A serine in a short loop between two strands is the landmark of this site on the target, a nitroreductase family deazaflavin-dependent oxidoreductase from Actinomycetota. The binder is an antibody Fv.

Target sequence: MPMPRWWGHVNKRVFNPRAIASGTWPVLTHVGRVSGTTYRTPLDAHPVDGGYLFVLVYGSRSDWVQNVLAANGARLRVDGREVELAAPRLVGKDEAFQALPDEVPRPPRLLRITEFLRMDLDAG

Starting design: VH: QVQLVQSGAEVKKPGSSVKVSCKASGYTFTDYQIHWVRQAPGQGLEWIGVINARIGFTAYNQKFKGRATITADKSTSTAYMELSSLRSEDTAVYYCARVNVRGFKPVGVMDVWGQGTLVTVSS VL: QIQLTQSPSSLSASVGDRVTITCSASSSNDNFYWYQQKPGKAPKAWIYKTSNLASGVPSRFSGSGSGTDYTLTISSLQPEDFATYYCQQNSDDSATFGGGTKVEIK

A model of the two together, with the target as the first chain:
């Protein structure tokens, strides 16, 4: 499993109540920086203006984040559909909280999450 | 036309360094990695390493760690491979090759190769 | 580190023969590639992701494999197919080539 069990519980309870209600986790498709291997990583994805925001529980050094940055994009399966994402960029806590809808719970302070990833919908 | 054009042949003494260039044209440079591969006379292909110029990511064959340095200049669409502490067994043709890494479509294949640069190391 | 054992190192065959080249990998994944190289030339992409032919590769070529064992097959050898073929496999931190198979005219 590319994600620990507790991550699913944290994600389910704190970051994505919509995915919890649907019973479906968003899945990010990304590719290995050297290998070209396609990986699928279940994760929480929050809609924001023009794209999606991702909470980096394991930080920006994680393989999936580095893969997305290297490829300048990824594919996201969310709410039963596939979307293409582009222009990945790391954002800080203040920018992320300003972009998140008010109804989305913020990460618990105990987890000390300070890194976020934003990606735009790719019109093509 | 998509192409990778490498610098010319070099003759080097043992213990010196060589820096080979690979200029890309005809495509968006940051959508592709540049790999470096060498081939000694009469021998097979040997992977040296890779650079992704978009984020500065590099990876190296452990055989060459500490001796090989791969860099890129986005403004000139040029990749470089420098090999230090040269030995006679480093005599080879050195190739650059590109691999598409844009989005989720990379196929992982080296689809365009440079013409090769012969580096001769002799005492 | 990935190790690839490619065999045979060379073979002689006649036009029309069926030719099979094998590559044994130390790790199991489908990031497996084949390249064709003619003397004095850079390699050309030939087969990617185990079984997909690169653009312009004739349909007489096929690739297959799973786990640690991979093959390149030429169903009916043609004069332009005499070359050296290299397998390649990627991992998350490296790429490795096989030792090559030189296909020669008998």
């Amino acid at each position: 499993m590319p994600m620990p069990r507790w991550w699913g519980h944290v994600n389910k309870r704190v970051f994505n109540p919509r995915a919890i209600a649907s019973g479906t986790w968003p899945v990010l498709t990304h590719v290995g920086r050297v290998s070209g291997t396609t990986y699928r990583t279940p994760l929480d994805a929050h809609p924001v203006d023009g794209g999606y925001l991702f909470v980096l529980v394991y930080g920006s050094r994680s393989d999936w984040v580095q893969n997305v940055l290297a490829a300048n994009g990824a594919r996201l399966r969310v709410d039963g559909r596939e979307v293409e994402l582009a222009a990945p960029r790391l954002v800080g806590k203040d920018e992320a909280f300003q972009a998140l809808p008010d109804e989305v719970p913020r990460p618990p302070r105990l987890l000390r999450i300070t890194e976020f990833l934003r990606m735009d919908l790719d019109a093509g | 036309q998509v192409q990778l054009v490498q610098s010319g042949a070099e003759v080097k003494k043992p213990g010196s360094s060589v820096k080979v260039s690979c200029k890309a044209s005809g495509y968006t440079f940051t959508d592709y990695q540049i790999h470096w591969v060498r081939q000694a006379p009469g021998q097979g292909l040997e992977w040296i390493g890779v650079i992704n110029a978009r984020i500065g990511f590099t990876a190296y064959n452990q055989k060459f760690k500490g001796r090989a340095t791969i860099t890129a200049d986005k403004s000139t669409s040029t990749a470089y491979m420098e090999l230090s502490s040269l030995r006679s067994e480093d005599t080879a043709v050195y190739y650059c090759a590109r691999v598409n890494v844009r989005g989720f479509k990379p196929v992982g294949v080296m689809d365009v190769w440079g013409q090769g640069t012969l580096v001769t190391v002799s005492s | 580190q990935i190790q690839l054992t490619q065999s045979p190192s060379s073979l002689s065959a006649s036009v029309g023969d069926r030719v099979t080249i094998t590559c044994s990998a130390s790790s199991s994944n489908d990031n497996f590639y084949w390249y064709q190289q003619k003397p004095g030339k850079a390699p050309k992409a030939w087969i990617y992701k185990t079984s997909n032919l690169a653009s312009g590769v004739p349909s007489r070529f096929s690739g297959s494999g799973s786990g640690t064992d991979y093959t390149l097959t030429i169903s009916s050898l043609q004069p332009e197919d005499f070359a050296t073929y290299y397998c390649q496999q990627n991992s998350d931190d490296s790429a490795t080539f096989g030792g090559g198979t030189k296909v020669e005219i008998k």

Every structure and effect here comes from a computed prediction of the interface, not from measurement. Binder residues are marked VH or VL, unmarked residues are the target's, and numbering is sequential along each chain.

## Candidate 1

VH Gly108, in CDR-H3, has no steady contact with the target. Any binding penalty from VH Gly108→His?

Prediction: None; a bonus is expected, and this becomes the running best. The histidine rests against Gly36, probably filling space left open between two residues without side chains.

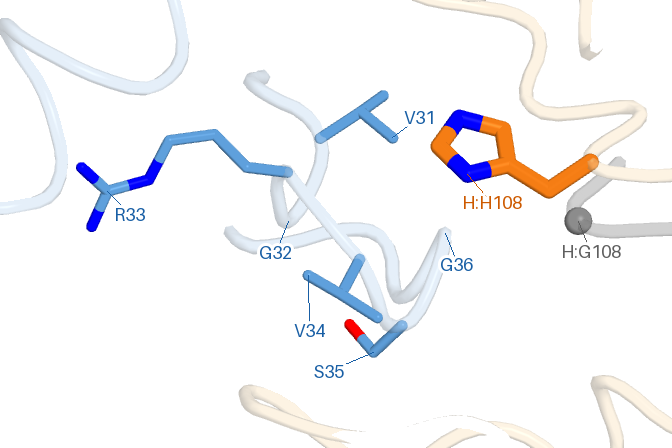
VH Gly108→His beside target Val31 through Gly36, with the old side chain gray, the new one orange and target residues blue. Here and below, any dashes link polar atoms that lie close in one sampled model; the text follows the consensus of the predictions, so the two can differ.

## Candidate 2

VH Lys105, in CDR-H3, lies near the similarly charged Arg75. Does the VH Lys105→Asn variant lose affinity for the target?

Prediction: No, it gains modelled affinity, and the mutation is kept. The asparagine only grazes Val31, while neighbouring VH Phe104 trades Glu84 for Thr29, Val31 and Thr38. Removing the repulsion plausibly lets the loop settle.

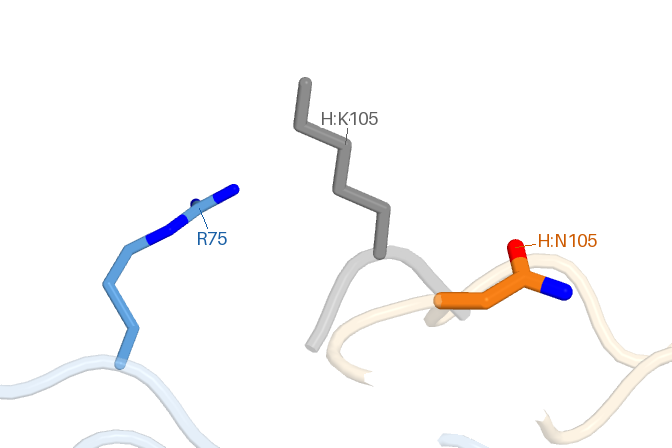
VH Lys105→Asn near target Arg75.

## Candidate 3

VH Phe104 lies against Thr29, Val31, Thr38 and Arg75, and VH Pro106 skims Val31, Gly36 and Thr38. VL Asn31 hydrogen-bonds to Ser35 and Thr37, and VL Lys49 brushes Gly36. Where does VH Phe104→Asp/Pro106→His with VL Asn31→His/Lys49→Ser belong: stronger binder, weaker binder, or no change?

Prediction: A much weaker binder, as computed, so it is dropped. The aspartate forms a salt bridge with Arg75 but sits near negative Glu84. VH His106 meets Val31, VL His31 hydrogen-bonds to the Gly36 backbone, and VL Ser49 has no steady partner. Lost aromatic packing may matter, though no mutation is isolated.

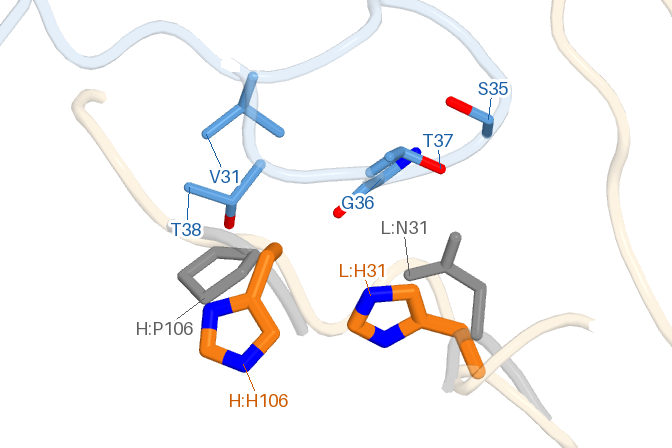
VL Asn31→His and VH Pro106→His with target Val31 and Ser35 through Thr38.

## Candidate 4

VH Ile55 contacts Leu69 and Ala70, while VH His108 lies over Ser35 and Gly36 and hydrogen-bonds to the Val34 and Gly36 backbone. VL Asn31 bonds to Ser35 and Thr37, and VL Ala95 has no steady contact. Any binding penalty from VH Ile55→Val/His108→Phe with VL Asn31→Leu/Ala95→Trp?

Prediction: Essentially none is expected, and no bonus either, so the running best stands. The valine keeps both contacts, the phenylalanine covers Val34 through Gly36, the leucine grazes Gly36, and the tryptophan hydrogen-bonds to the Val34 backbone. New contacts may offset the lost hydrogen bonds.

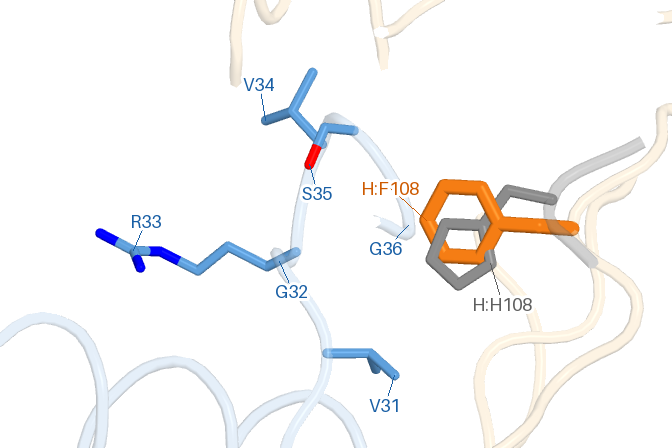
VH His108→Phe beside target Val31 through Gly36.

## Candidate 5

VH Phe57 rests on Arg33 and Val34, and VH His108 holds Val34 through Gly36. VH Arg102 brushes Ala71, as VL Ser94 does Val34. Does VH Phe57→Leu/Arg102→Lys/His108→Tyr with VL Ser94→Thr lose affinity for the target?

Prediction: Yes, much of the predicted affinity is lost, and the set is discarded. The complex cannot be modelled reliably, so contacts offer no explanation.

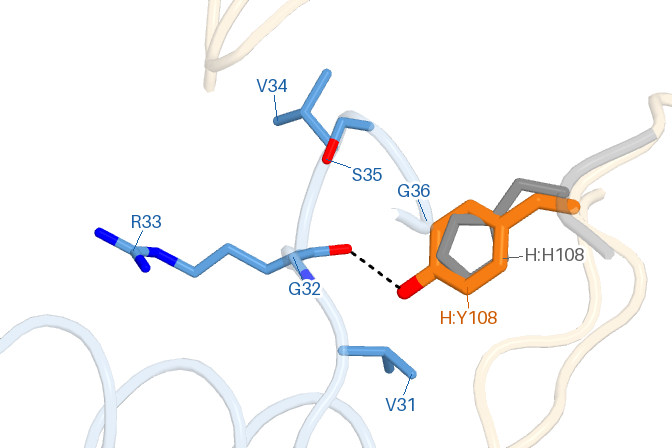
VH His108→Tyr beside target Val31 through Gly36.

## Candidate 6

VH Asn52, in CDR-H2, hydrogen-bonds to the backbone of Ala70 in a target helix. Which bin fits VH Asn52→Ser: stronger binder, weaker binder, or no change?

Prediction: A weaker binder in the model, so asparagine stays. Serine makes no steady contact and is probably too short to reach that backbone. VH His108 also loses its hold on Val34 and Ser35.

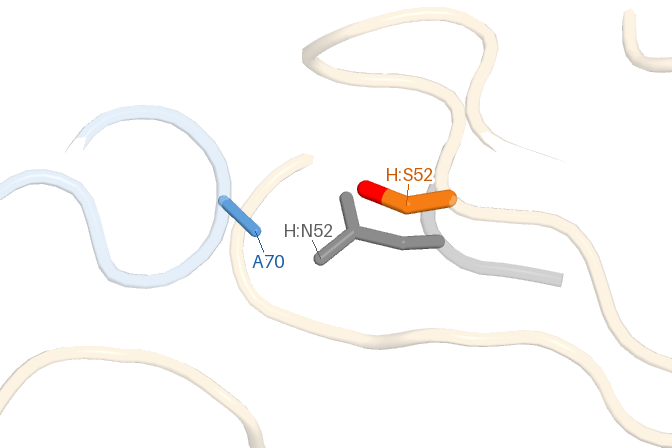
VH Asn52→Ser near target Ala70.

## Candidate 7

VH Ile55 sits against Leu69 and Ala70, and VH His108 against Val34 through Gly36. VH Asn105 skims Val31, and VL Asp93 skims Val34. Any binding penalty from VH Ile55→Phe/Asn105→Met/His108→Asp with VL Asp93→Tyr?

Prediction: Yes, a large computed penalty, and nothing is carried forward. The binder's placement is uncertain. A carboxylate facing backbone carbonyls could be unfavourable, but any of the four mutations may contribute.

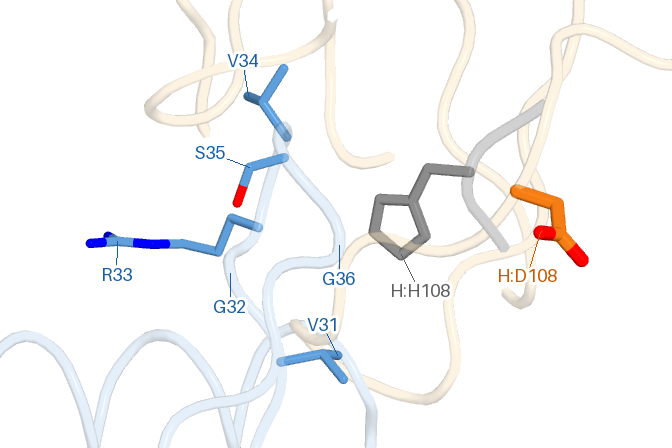
VH His108→Asp, laid onto the earlier design's pose, beside target Val31 through Gly36.

## Candidate 8

VH Gly103 and VL Ser91 make backbone-to-backbone hydrogen bonds with Ala71 and Ser35, respectively. VL Asn31 bonds to Ser35 and Thr37, and VL Lys49 grazes Gly36. Does VH Gly103→Thr with VL Asn31→Pro/Lys49→Glu/Ser91→Pro lose affinity?

Prediction: Yes, modelled affinity falls steeply, and the running best is unchanged. No dependable arrangement emerges. Adding two prolines and removing a glycine restricts the backbone, which might distort the binding loops.

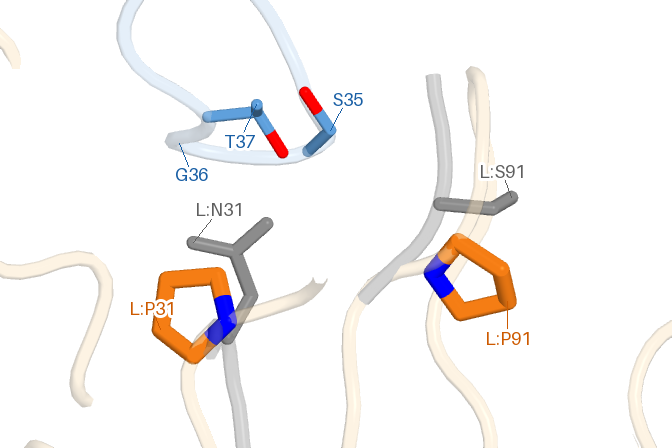
VL Asn31→Pro/Ser91→Pro with target Ser35, Gly36 and Thr37.

## Candidate 9

VH His108 covers Ser35 and Gly36 and hydrogen-bonds to the Val34 and Gly36 backbone. Does VH His108→Leu sort as a stronger binder, a weaker binder, or no change?

Prediction: A far weaker binder is expected, so histidine remains. The variant has no trustworthy docked structure. Leucine's side chain cannot hydrogen-bond, but neither can the phenylalanine tolerated among candidate 4's mutations, so a flat ring may fit here better than a branched chain.

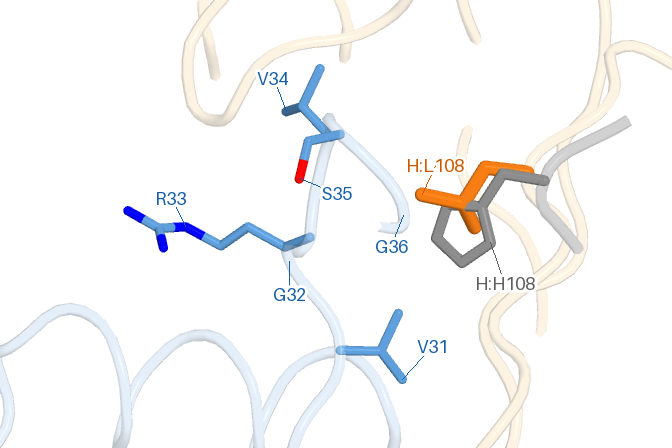
VH His108→Leu beside target Val31 through Gly36.

## Candidate 10

VH Arg54 leans on Asn72, and VH Ile55 on Leu69 and Ala70. VH Val101 lightly touches Arg33, Ala70 and Ala71, and VL Ser91 shares a backbone bond with Ser35. Any binding penalty from VH Arg54→Ser/Ile55→Leu/Val101→Phe with VL Ser91→Thr?

Prediction: Yes, a heavy predicted penalty, and the set is left behind. The phenylalanine might crowd the interface, but the structure is too uncertain to assign a cause.

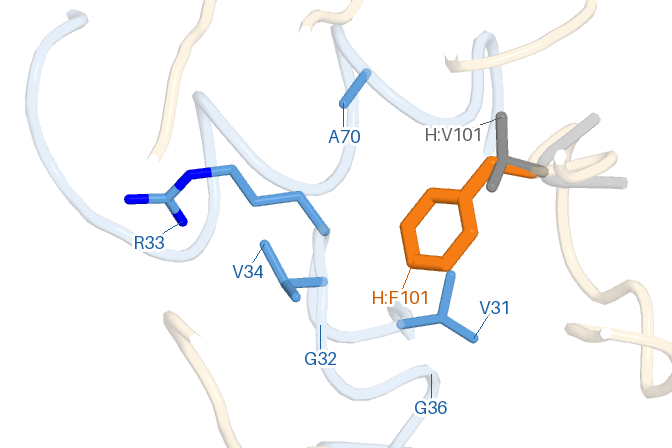
VH Val101→Phe with target Val31 through Val34, Gly36 and Ala70.

## Candidate 11

VH Arg102 brushes Ala71, and VL Ala54 has no steady contact. In CDR-L3, VL Ser91 bonds to the Ser35 backbone and VL Ser94 grazes Val34. Does VH Arg102→Lys with VL Ala54→Ile/Ser91→Asp/Ser94→Gly lose affinity?

Prediction: No, it gains computed affinity and becomes the running best. The lysine and glycine retain the light contacts, the isoleucine finds no partner, and the aspartate only skims Val34 and Ser35. VH Ala59 now meets Val34, while VH Ile55 leaves Leu69 and VH His108 loses its Val34 bond and Ser35 packing. These contacts do not explain the gain, and no single mutation can be credited.

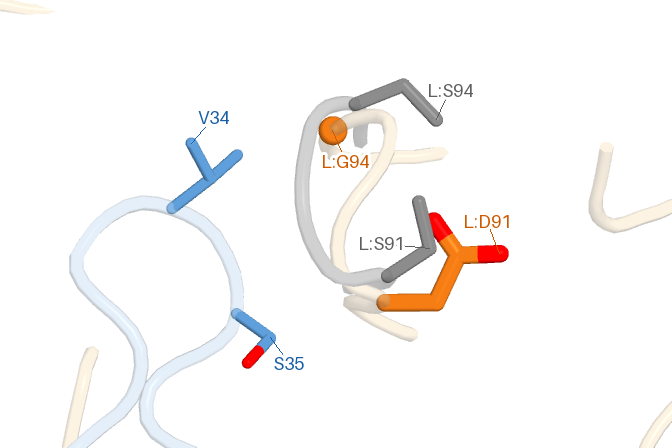
VL Ser91→Asp/Ser94→Gly near target Val34 and Ser35.

## Candidate 12

VH Arg54, in CDR-H2, lies against Asn72. Any binding penalty from VH Arg54→Tyr?

Prediction: Yes, a large one is expected, so arginine is retained. Tyrosine makes only glancing contact with Leu69 and Asn72. Its rigid ring perhaps cannot follow the surface as flexible arginine does.

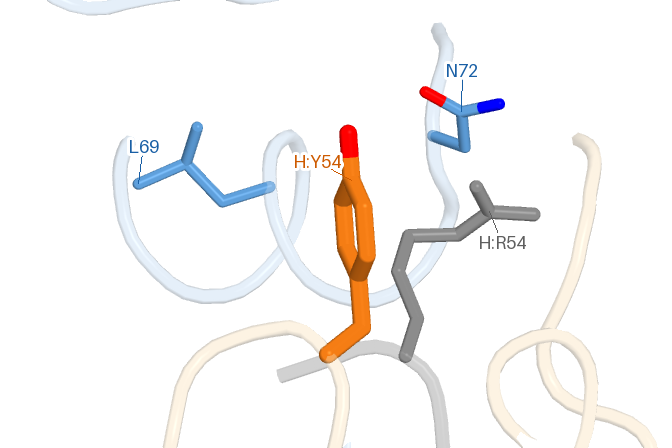
VH Arg54→Tyr near target Leu69 and Asn72.

## Candidate 13

VH Asn105 just reaches Val31. Would the VH Asn105→Phe variant lose affinity for the target?

Prediction: Yes, predicted affinity drops sharply, and asparagine stays. The ring brushes Arg75, while VH Phe104 loses Val31 and VH Ala59 loses Val34. Its bulk may displace the loop without adding useful packing.

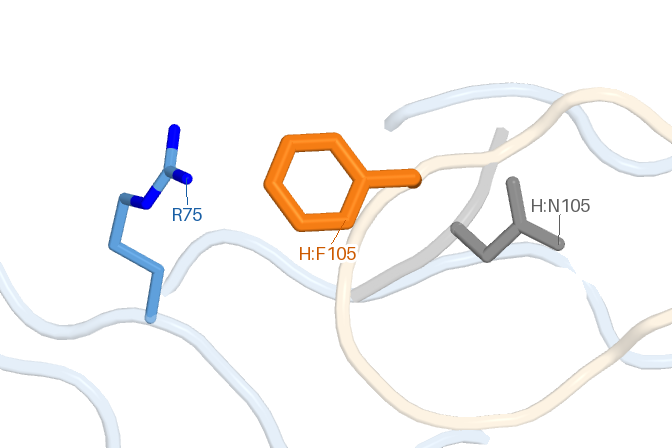
VH Asn105→Phe near target Arg75.

## Candidate 14

VH Phe57, in CDR-H2, covers Arg33 and Val34. Which bin takes VH Phe57→Asp: stronger binder, weaker binder, or no change?

Prediction: A weaker binder, as modelled, so phenylalanine is kept. Aspartate forms a salt bridge with Arg33, but the ring's packing disappears, as do the bond from VH Asn52 to Ala70 and the contact of VH Ala59 with Val34. The charge pair apparently cannot repay those losses.

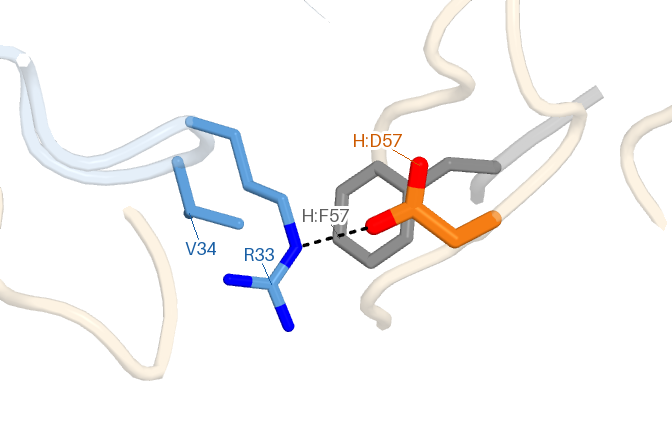
VH Phe57→Asp with target Arg33 and Val34.

## Which design comes out best?

Candidate 11 does, with far better predicted binding than the start and a moderately confident interface. It carries VH Arg102→Lys/Lys105→Asn/Gly108→His and VL Ala54→Ile/Ser91→Asp/Ser94→Gly.

Final design: VH: QVQLVQSGAEVKKPGSSVKVSCKASGYTFTDYQIHWVRQAPGQGLEWIGVINARIGFTAYNQKFKGRATITADKSTSTAYMELSSLRSEDTAVYYCARVNVKGFNPVHVMDVWGQGTLVTVSS VL: QIQLTQSPSSLSASVGDRVTITCSASSSNDNFYWYQQKPGKAPKAWIYKTSNLISGVPSRFSGSGSGTDYTLTISSLQPEDFATYYCQQNDDDGATFGGGTKVEIK

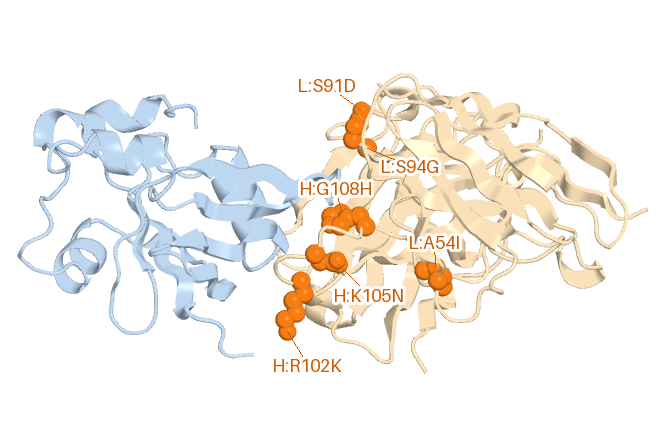
The whole final complex, with the target pale blue, the binder pale orange and side chains that differ from the start as orange spheres.

## What does this target want from a binder?

The predictions favour a close fit around Arg33 through Gly36, with histidine at VH 108 to pack and hydrogen-bond at Gly36, and phenylalanine at VH 57 over Arg33 and Val34. VH Gln33 hydrogen-bonds to Arg33, VL Asn31 to Thr37, and VL Asp92 to Ser35 and Tyr39, though none is tested alone.

Around Ala70 through Asn72, they favour asparagine's reach at VH 52 and arginine at VH 54, alongside the backbone bond from VH Gly103. On the strands, they favour a small, neutral, polar residue at VH 105, next to the broadly packed ring of VH Phe104.

They disfavour lysine or phenylalanine at VH 105, leucine at VH 108, tyrosine at VH 54 and serine at VH 52. They also argue against trading a packed aromatic ring for a salt bridge, directly at VH 57 and more tentatively at VH 104.